User: What chemical problem does this site pose for a binder?

Expert: The target, a DUF1330 domain-containing protein from Robiginitomaculaceae, offers a helical stretch rich in glycine, alanine and proline beside strands bearing aromatic rings. A binder has to cover both small and bulky nonpolar groups without burying polar atoms that lack a partner. All structures and binding effects here are computed, not measured.

User: Here are the target and the starting design, a 79-residue minibinder that meets it with two helices.

Target: MKRLALIAAFALAACSAADTSPSPDAVSTPDVSEAPAPIGAYMIVQGKDYAPGSLGPYAAALPPIYAKYGGRYVAFETDIDVAEGGSDYSAVIISAWPSKTAARAFWDSPEYREAIKLREGIGTFDVVIVGALPTQ

Starting design: SPENERLDDEIFELIMRIAMEIQAAMSSGDPELREIAMQQSQEVMALFEEYMENGMSPEEQKRALEEAREDFREQRRAA

Here is the predicted structure of the unmutated complex.
């Protein structure tokens, strides 16, 4: 059935934010394009032993939860190039978070604890949260 | 079968690409894009409910997801 998407036309209040490259001496910068949020942590998910497509409902539930807790995808790969070791994962997904605390808050959130049930009994997963190195 | 496994892999990748695109729009700083992306997230969930209810074949699922992905992209582009 072809969906006719009627765009909801209410303008939301404009979000205004000015990002500056601050100096302690209060030097103003000219217009700066909005940059991605700084990365404070990564969540690294490695999965295997799942039927392809079976993670569809789980994957579909994640975007609003990521957005709420400040996460974004930075890598996804199913054609794993094993350079050393006996790794047999079928997929690697890496997400970026403002901090380890934010990544943990996502993981422990009521929303995510409900969503993770959609992959219960489906596959084997190793999930770690690691701090990002400081940018120079 | 190898053909079914390949098709299932393609569906998983397609789902992940759709999810990544929706998430990026939700995280953009544009309130109109966030609202559209929230609606699209709900729509993707509804698609999977329909797939399970109707017992859709992998080929039907792939076609529906490809169409949905393109429709979603156009909706975001028009905003």
């Amino acid at each position: 059935m072809k969906r006719l998407a009627l765009i909801a036309a209410f303008a939301l209040a404009a979000c205004s934010a000015a990002d500056t490259s601050p100096s302690p001496d209060a030097v103003s910068t000219p217009d700066v394009s909005e940059a991605p949020a700084p990365i404070g942590a990564y969540m690294i998910v490695q999965g295997k032993d799942y039927a392809p497509g079976s993670l569809g409902p789980y994957a579909a539930a994640l975007p609003p939860i990521y957005a709420k807790y400040g996460g974004r995808y930075v890598a996804f790969e199913t054609d794993i190039d094993v350079a050393e070791g006996g790794s047999d994962y079928s997929a690697v997904i890496i997400s970026a978070w403002p901090s380890k605390t934010a990544a943990r808050a996502f993981w422990d959130s009521p929303e995510y604890r409900e969503a993770i049930k959609l992959r219960e009994g489906i596959g084997t997963f190793d999930v770690v949260i690691v701090g990002a190195l400081p940018t120079q | 079968s190898p053909e079914n496994e390949r098709l299932d892999d393609e569906i998983f990748e397609l789902i992940m690409r759709i999810a990544m695109e929706i998430q990026a729009a939700m995280s953009s700083g544009d309130p109109e894009l966030r609202e559209i992306a929230m609606q699209q997230s709900q729509e993707v969930m509804a698609l999977f409910e329909e797939y399970m209810e109707n017992g859709m074949s992998p080929e039907e699922q792939k076609r529906a997801l490809e169409e949905a992905r393109e429709d979603f992209r156009e909706q975001r582009r028009a905003a």

In the binder's second helix, Phe48 rests on the target's Gly56 and Pro57. What does F48M do?

Expert: Predicted binding is essentially unchanged, so the starting sequence remains the working design. Methionine keeps Gly56 but loses Pro57, and the binder's Phe12 leaves the target's Thr78. A flexible nonpolar chain seems an adequate substitute in this setting.

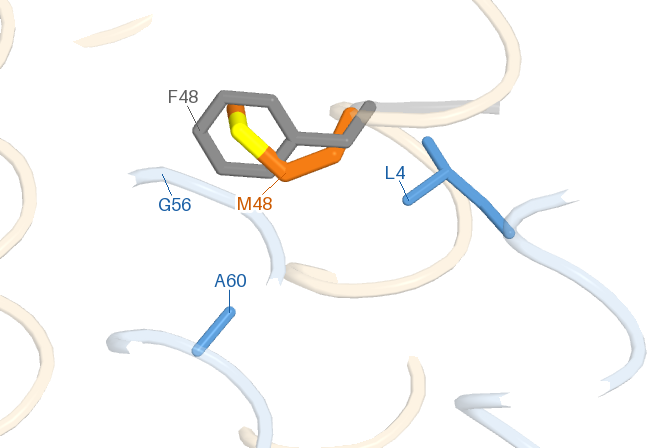
F48M is shown with the target's Leu4, Gly56 and Ala60, with the old side chain gray, the new one orange and target residues blue. The close-ups each come from a single predicted structure, whose polar contacts are dashed; some don't hold up in repeat predictions, and the text doesn't count them.

User: Met26, in the binder's first helix, lies against the target's Pro63, Pro64 and Ala67. What about M26L?

Expert: This design is predicted to bind more tightly and becomes the working design. The binder shifts, with leucine covering both prolines but not Ala67, and its Glu13 settles against the target's Thr78. Leucine is nonpolar and less flexible than methionine, so it may cost less to hold against the proline rings.

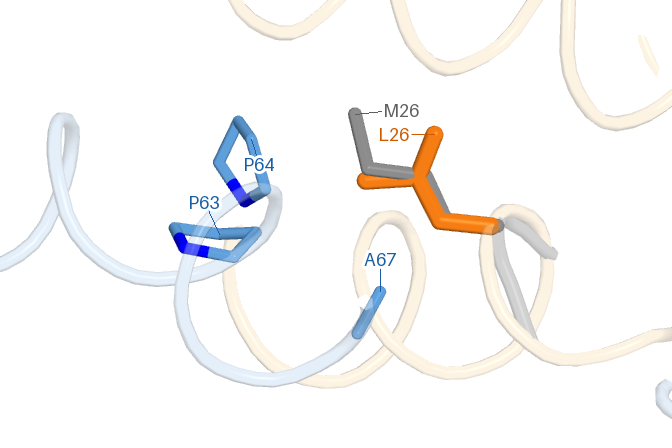
M26L is shown beside the target's Pro63, Pro64 and Ala67.

User: The binder's Ile11, also in the first helix, only grazes the target's Gly53. How does I11S fare?

Expert: The replacement is computed to be favorable and joins M26L in the working design. Serine makes no lasting contact with the target, so contacts don't explain the gain. Possibly a small polar group suits this peripheral spot better than a greasy one with little to cover.

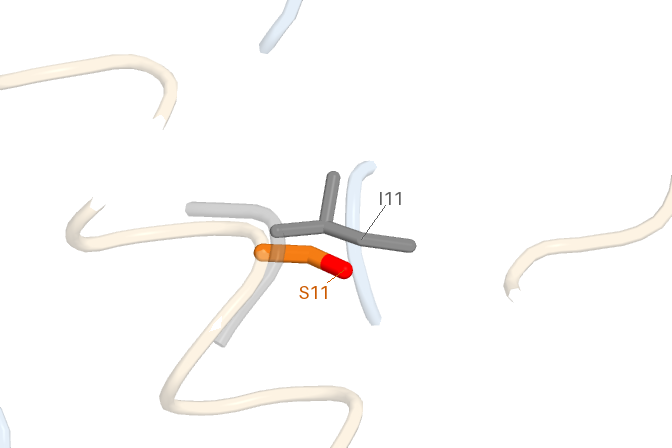
I11S is shown with no target residue close enough to draw.

User: The binder's Phe48 now touches the target's Gly56, Pro57 and Ala60. What happens with F48L?

Expert: Predicted binding is much weaker, and phenylalanine stays. Leucine keeps Gly56 and Pro57 but misses Ala60. Farther away, the binder's Asp9 and Glu13 lose contacts with the target's Thr78, although its Gln23 gains a hydrogen bond to the backbone of the target's Tyr73. Leucine's branched shape may seat the binder differently.

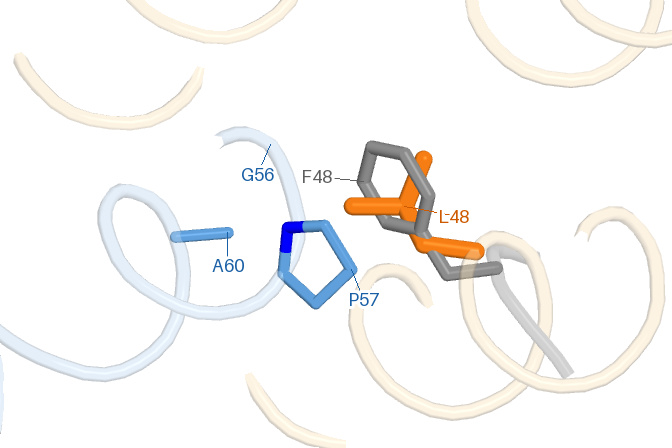
F48L is shown with the target's Gly56, Pro57 and Ala60.

User: Early in the first helix, the binder's Asp8 sits against the target's Pro52. What does D8L do?

Expert: It is computed to be strongly unfavorable and is dropped. Leucine still touches Pro52, but the binder moves, and its Asp9 and Phe12 leave the target's Thr78. A short polar side chain may suit this edge, where target backbone is within reach, better than a bulky nonpolar one.

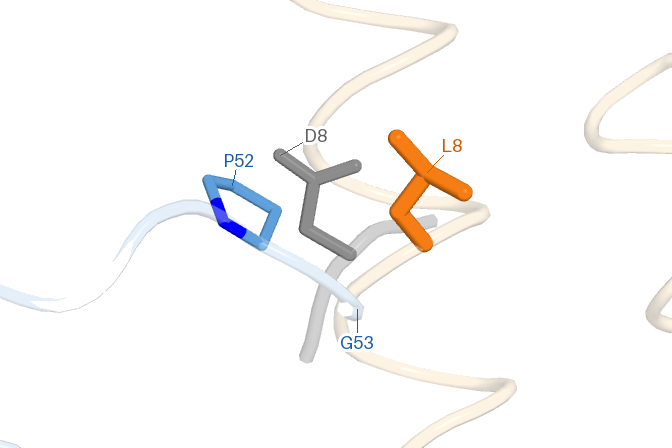
D8L is shown near the target's Pro52 and Gly53.

User: Glu35, in the binder's second helix, has no stable contact with the target. And E35R?

Expert: The design is predicted to bind far more weakly, so glutamate stays. Arginine makes no stable contact either, yet the binder's Glu13 loses its hydrogen bonding to the target's Thr78, and its Gln23 leaves the target's Pro63. The cause is unclear, though reversing a charge could disturb the binder's own helices.

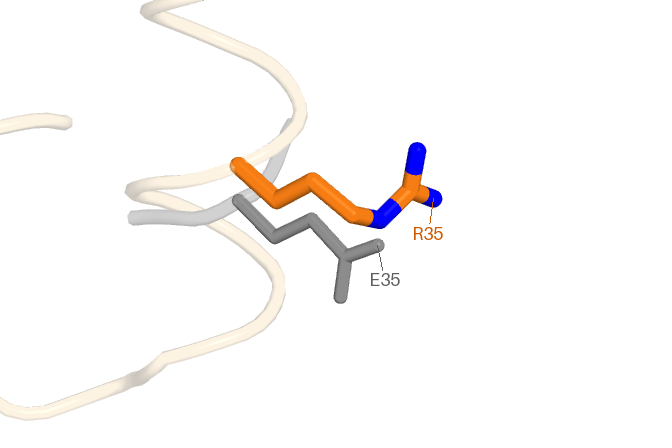
E35R is shown with no target residue nearby.

User: The binder's Ile22 leans on the target's Pro63 from the first helix. How does I22M compare?

Expert: Computed binding is much weaker, and isoleucine is retained. Methionine still reaches Pro63, but the binder's Gln23 loses that proline and its Arg17 loses the target's Phe76. The stiffer, branched isoleucine may brace the neighboring contacts better.

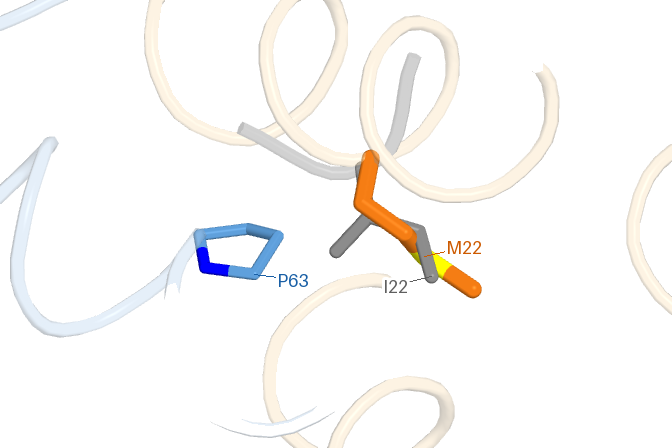
I22M is shown against the target's Pro63.

User: Glu13, in the binder's first helix, hydrogen-bonds to the target's Thr78, including its backbone. What does E13K change?

Expert: The replacement is computed to be about neutral and is not adopted. Lysine gives up that hydrogen bonding and forms a salt bridge with the target's Glu77. One polar interaction appears to compensate for the other.

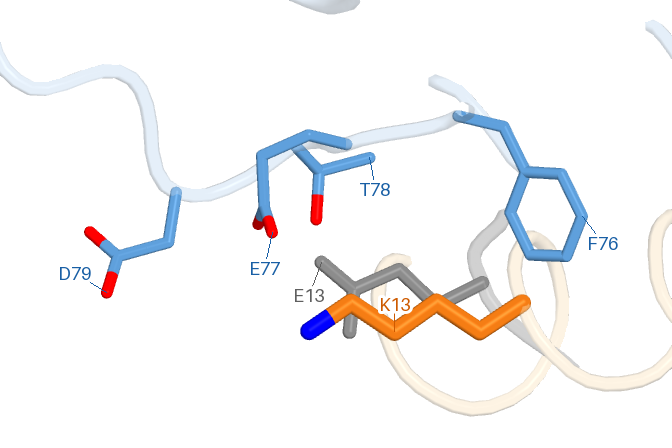
E13K is shown with the target's Phe76, Glu77, Thr78 and Asp79.

User: One helical turn earlier, the binder's Asp9 touches the target's Thr78. What about D9E?

Expert: Tighter binding is predicted, so D9E joins M26L and I11S in the working design. Glutamate keeps Thr78, while the binder's Asp8 moves from the target's Pro52 to Ala51 and hydrogen-bonds to the backbone of Gly53. The binder's Glu13 loses its bond to the Thr78 backbone. The longer side chain may give Asp8 room to settle, and glutamate also generally favors helices more than aspartate does.

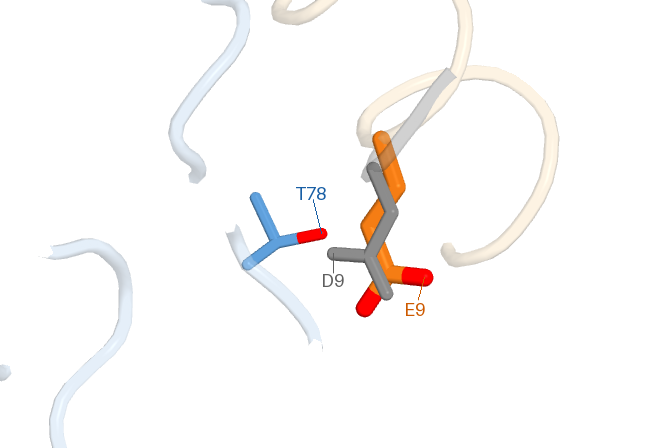
D9E is shown beside the target's Thr78.

User: In this working design, the binder's Phe48 still covers the target's Gly56, Pro57 and Ala60. What does F48M do here?

Expert: Here it is computed to be unfavorable and is set aside. Methionine loses Ala60, the binder shifts, and its Glu9 and Phe12 leave the target's Thr78. The same replacement was neutral in the starting design, so its effect appears to depend on the rest of the binder.

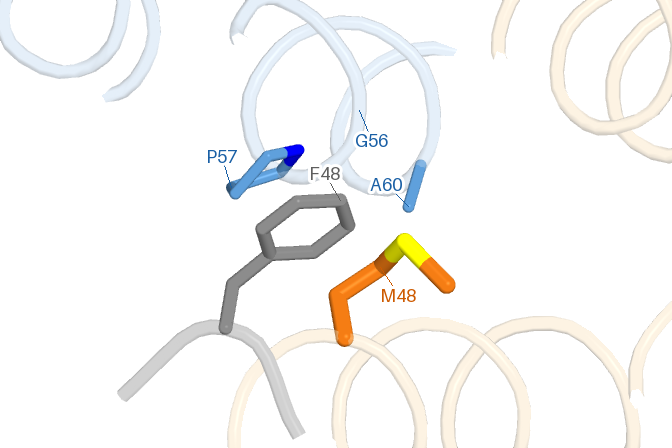
F48M is shown with the target's Gly56, Pro57 and Ala60.

User: The binder's Glu13 now just brushes the target's Phe76. How does E13K fare in this setting?

Expert: The design is predicted to bind more weakly, and glutamate remains. Lysine lies against the target's Thr78 without the earlier salt bridge, and the binder's Phe12 loses the target's Ala91 and Ile93 while gaining Leu55. Lysine may break even only when it finds a charged partner.

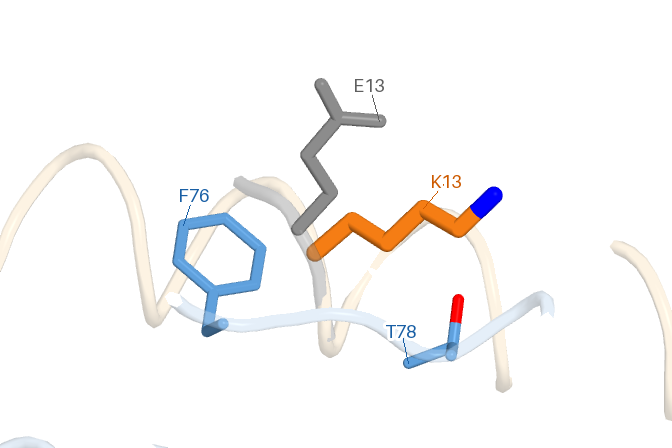
E13K is shown near the target's Phe76 and Thr78.

User: What about F48A, which trims away the binder's ring over the target's Gly56, Pro57 and Ala60?

Expert: Predicted binding hardly changes, and the working design keeps Phe48. Alanine touches Gly56 and Pro57 as the binder repositions, and its Glu9 picks up the target's Pro52. Leucine, methionine and alanine all lose Ala60, so neither that contact nor size explains their different outcomes. How the whole binder resettles may matter more.

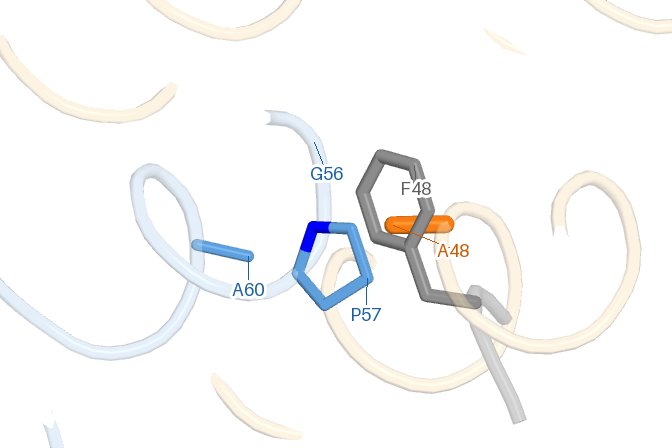
F48A is shown with the target's Gly56, Pro57 and Ala60.

User: Ser27, late in the binder's first helix, makes only glancing contact with the target's Ala67. What does S27T do?

Expert: Much weaker binding is predicted, so serine stays. Threonine does settle against Ala67, but the binder's Asp8 loses the target's Ala51 and its Phe12 loses the target's Thr78. The added methyl group may nudge the helix, and threonine's branching is often awkward in one.

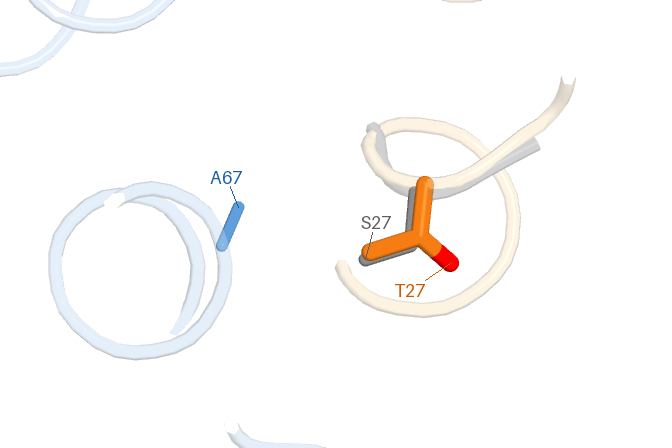
S27T is shown beside the target's Ala67.

User: In the second helix, the binder's Met45 spans the target's Ala60 and Ala61. And M45R?

Expert: This replacement is computed to be highly unfavorable and is discarded. Arginine touches both alanines, but the binder shifts and its Val44 comes off Ala60. Their methyl groups offer nothing to a positive charge, which probably explains the loss.

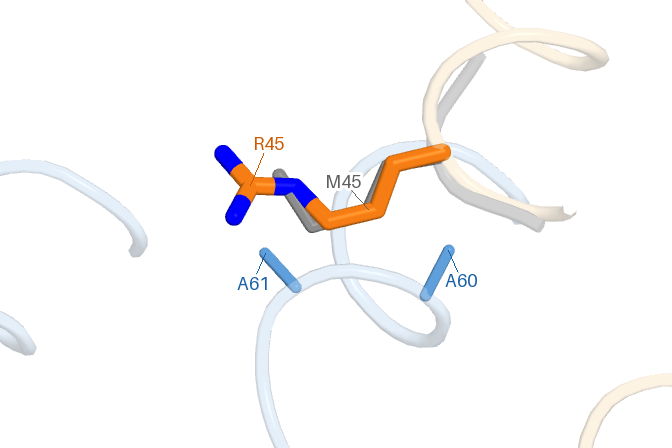
M45R is shown over the target's Ala60 and Ala61.

User: The binder's Leu26 currently contacts the target's Pro63, Pro64 and Ala67. How does L26D compare?

Expert: Predicted binding weakens sharply, and leucine is kept. Aspartate holds none of those contacts, and the binder moves. Methionine and leucine can both cover this nonpolar patch, whereas a short charged group probably prefers to stay in water.

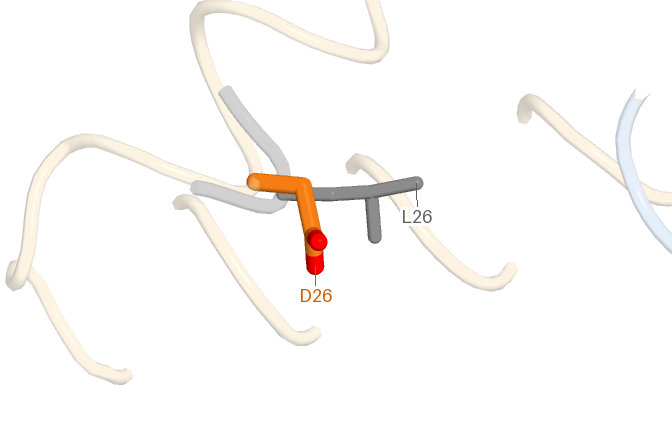
L26D is shown with no target residue close enough to draw.

User: Ser41, in the binder's second helix, touches the target's Pro64. What happens with S41A?

Expert: The design is predicted to bind much more weakly, so serine remains. Alanine has no lasting target contact, and as the binder shifts, its Asp8 loses the hydrogen bond to the target's Gly53. The serine hydroxyl may help position the helix, though it shows no hydrogen bond to the target.

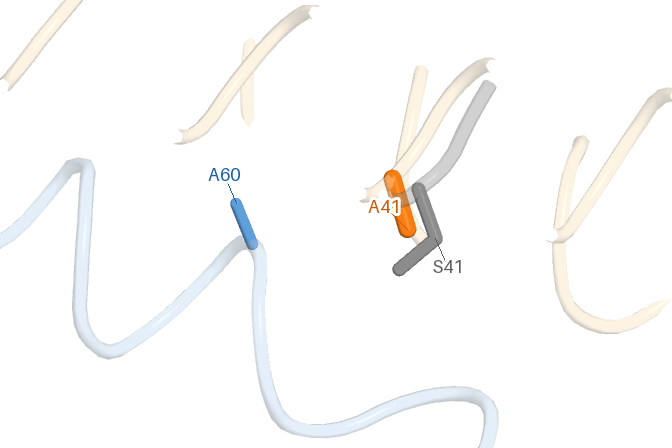
S41A is shown near the target's Ala60.

User: Midway along the first helix, the binder's Met16 nestles among the target's Tyr73, Phe76 and Ile93. What does M16R do?

Expert: It is computed to be very unfavorable and is not carried forward. Arginine keeps only Phe76, the binder shifts, and its Asp8 and Glu9 lose their hold on the target's Gly53 and Thr78, respectively. Burying a charge in this hydrophobic cluster is probably too costly.

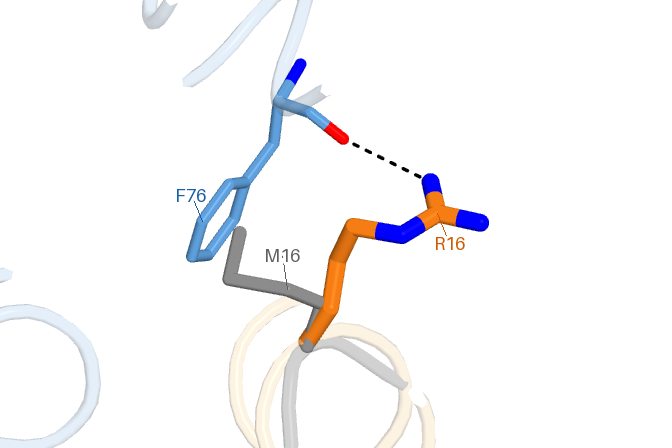
M16R is shown beside the target's Phe76.

User: Which design is best overall?

Expert: The one carrying D9E/I11S/M26L. It is predicted to bind far more tightly than the starting design, and its interface is modelled with confidence.

Final design: SPENERLDEESFELIMRIAMEIQAALSSGDPELREIAMQQSQEVMALFEEYMENGMSPEEQKRALEEAREDFREQRRAA

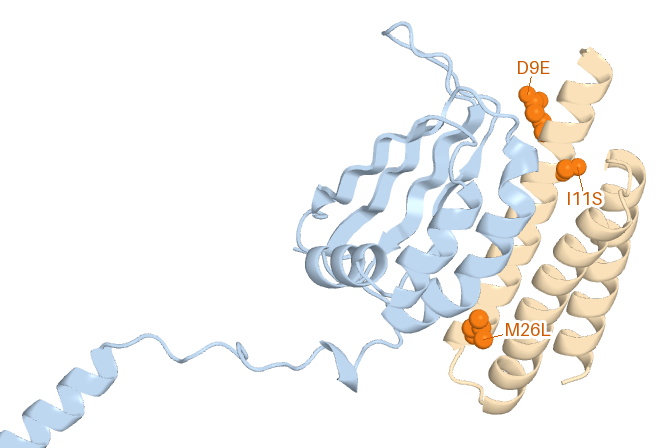
The final complex is shown with the target pale blue, the binder pale orange and the side chains that differ from the start as orange spheres.

User: What does this target want from a binder?

Expert: The predictions favor a nonpolar center with polar edges. The binder's Phe12, Met16 and Met20 cover the target's strands around Tyr73, Phe76 and Ile93, although only Met16 was varied. Over the target's Pro63 and Pro64, they favor branched nonpolar residues, Ile22 and Leu26, along with small Ser41. The binder's Met45 suits the target's Ala60 and Ala61. At binder position 48, phenylalanine or alanine fares best in the final setting.

At the edges, they favor the binder's Asp8 near the target's Gly53 backbone, Glu9 against the target's Thr78, glutamate at binder position 13, and serine at 11 and 27. They disfavor the charges tried at binder positions 16, 26 and 45, leucine at 8 or 48, and arginine at 35, even though that position lies off the interface.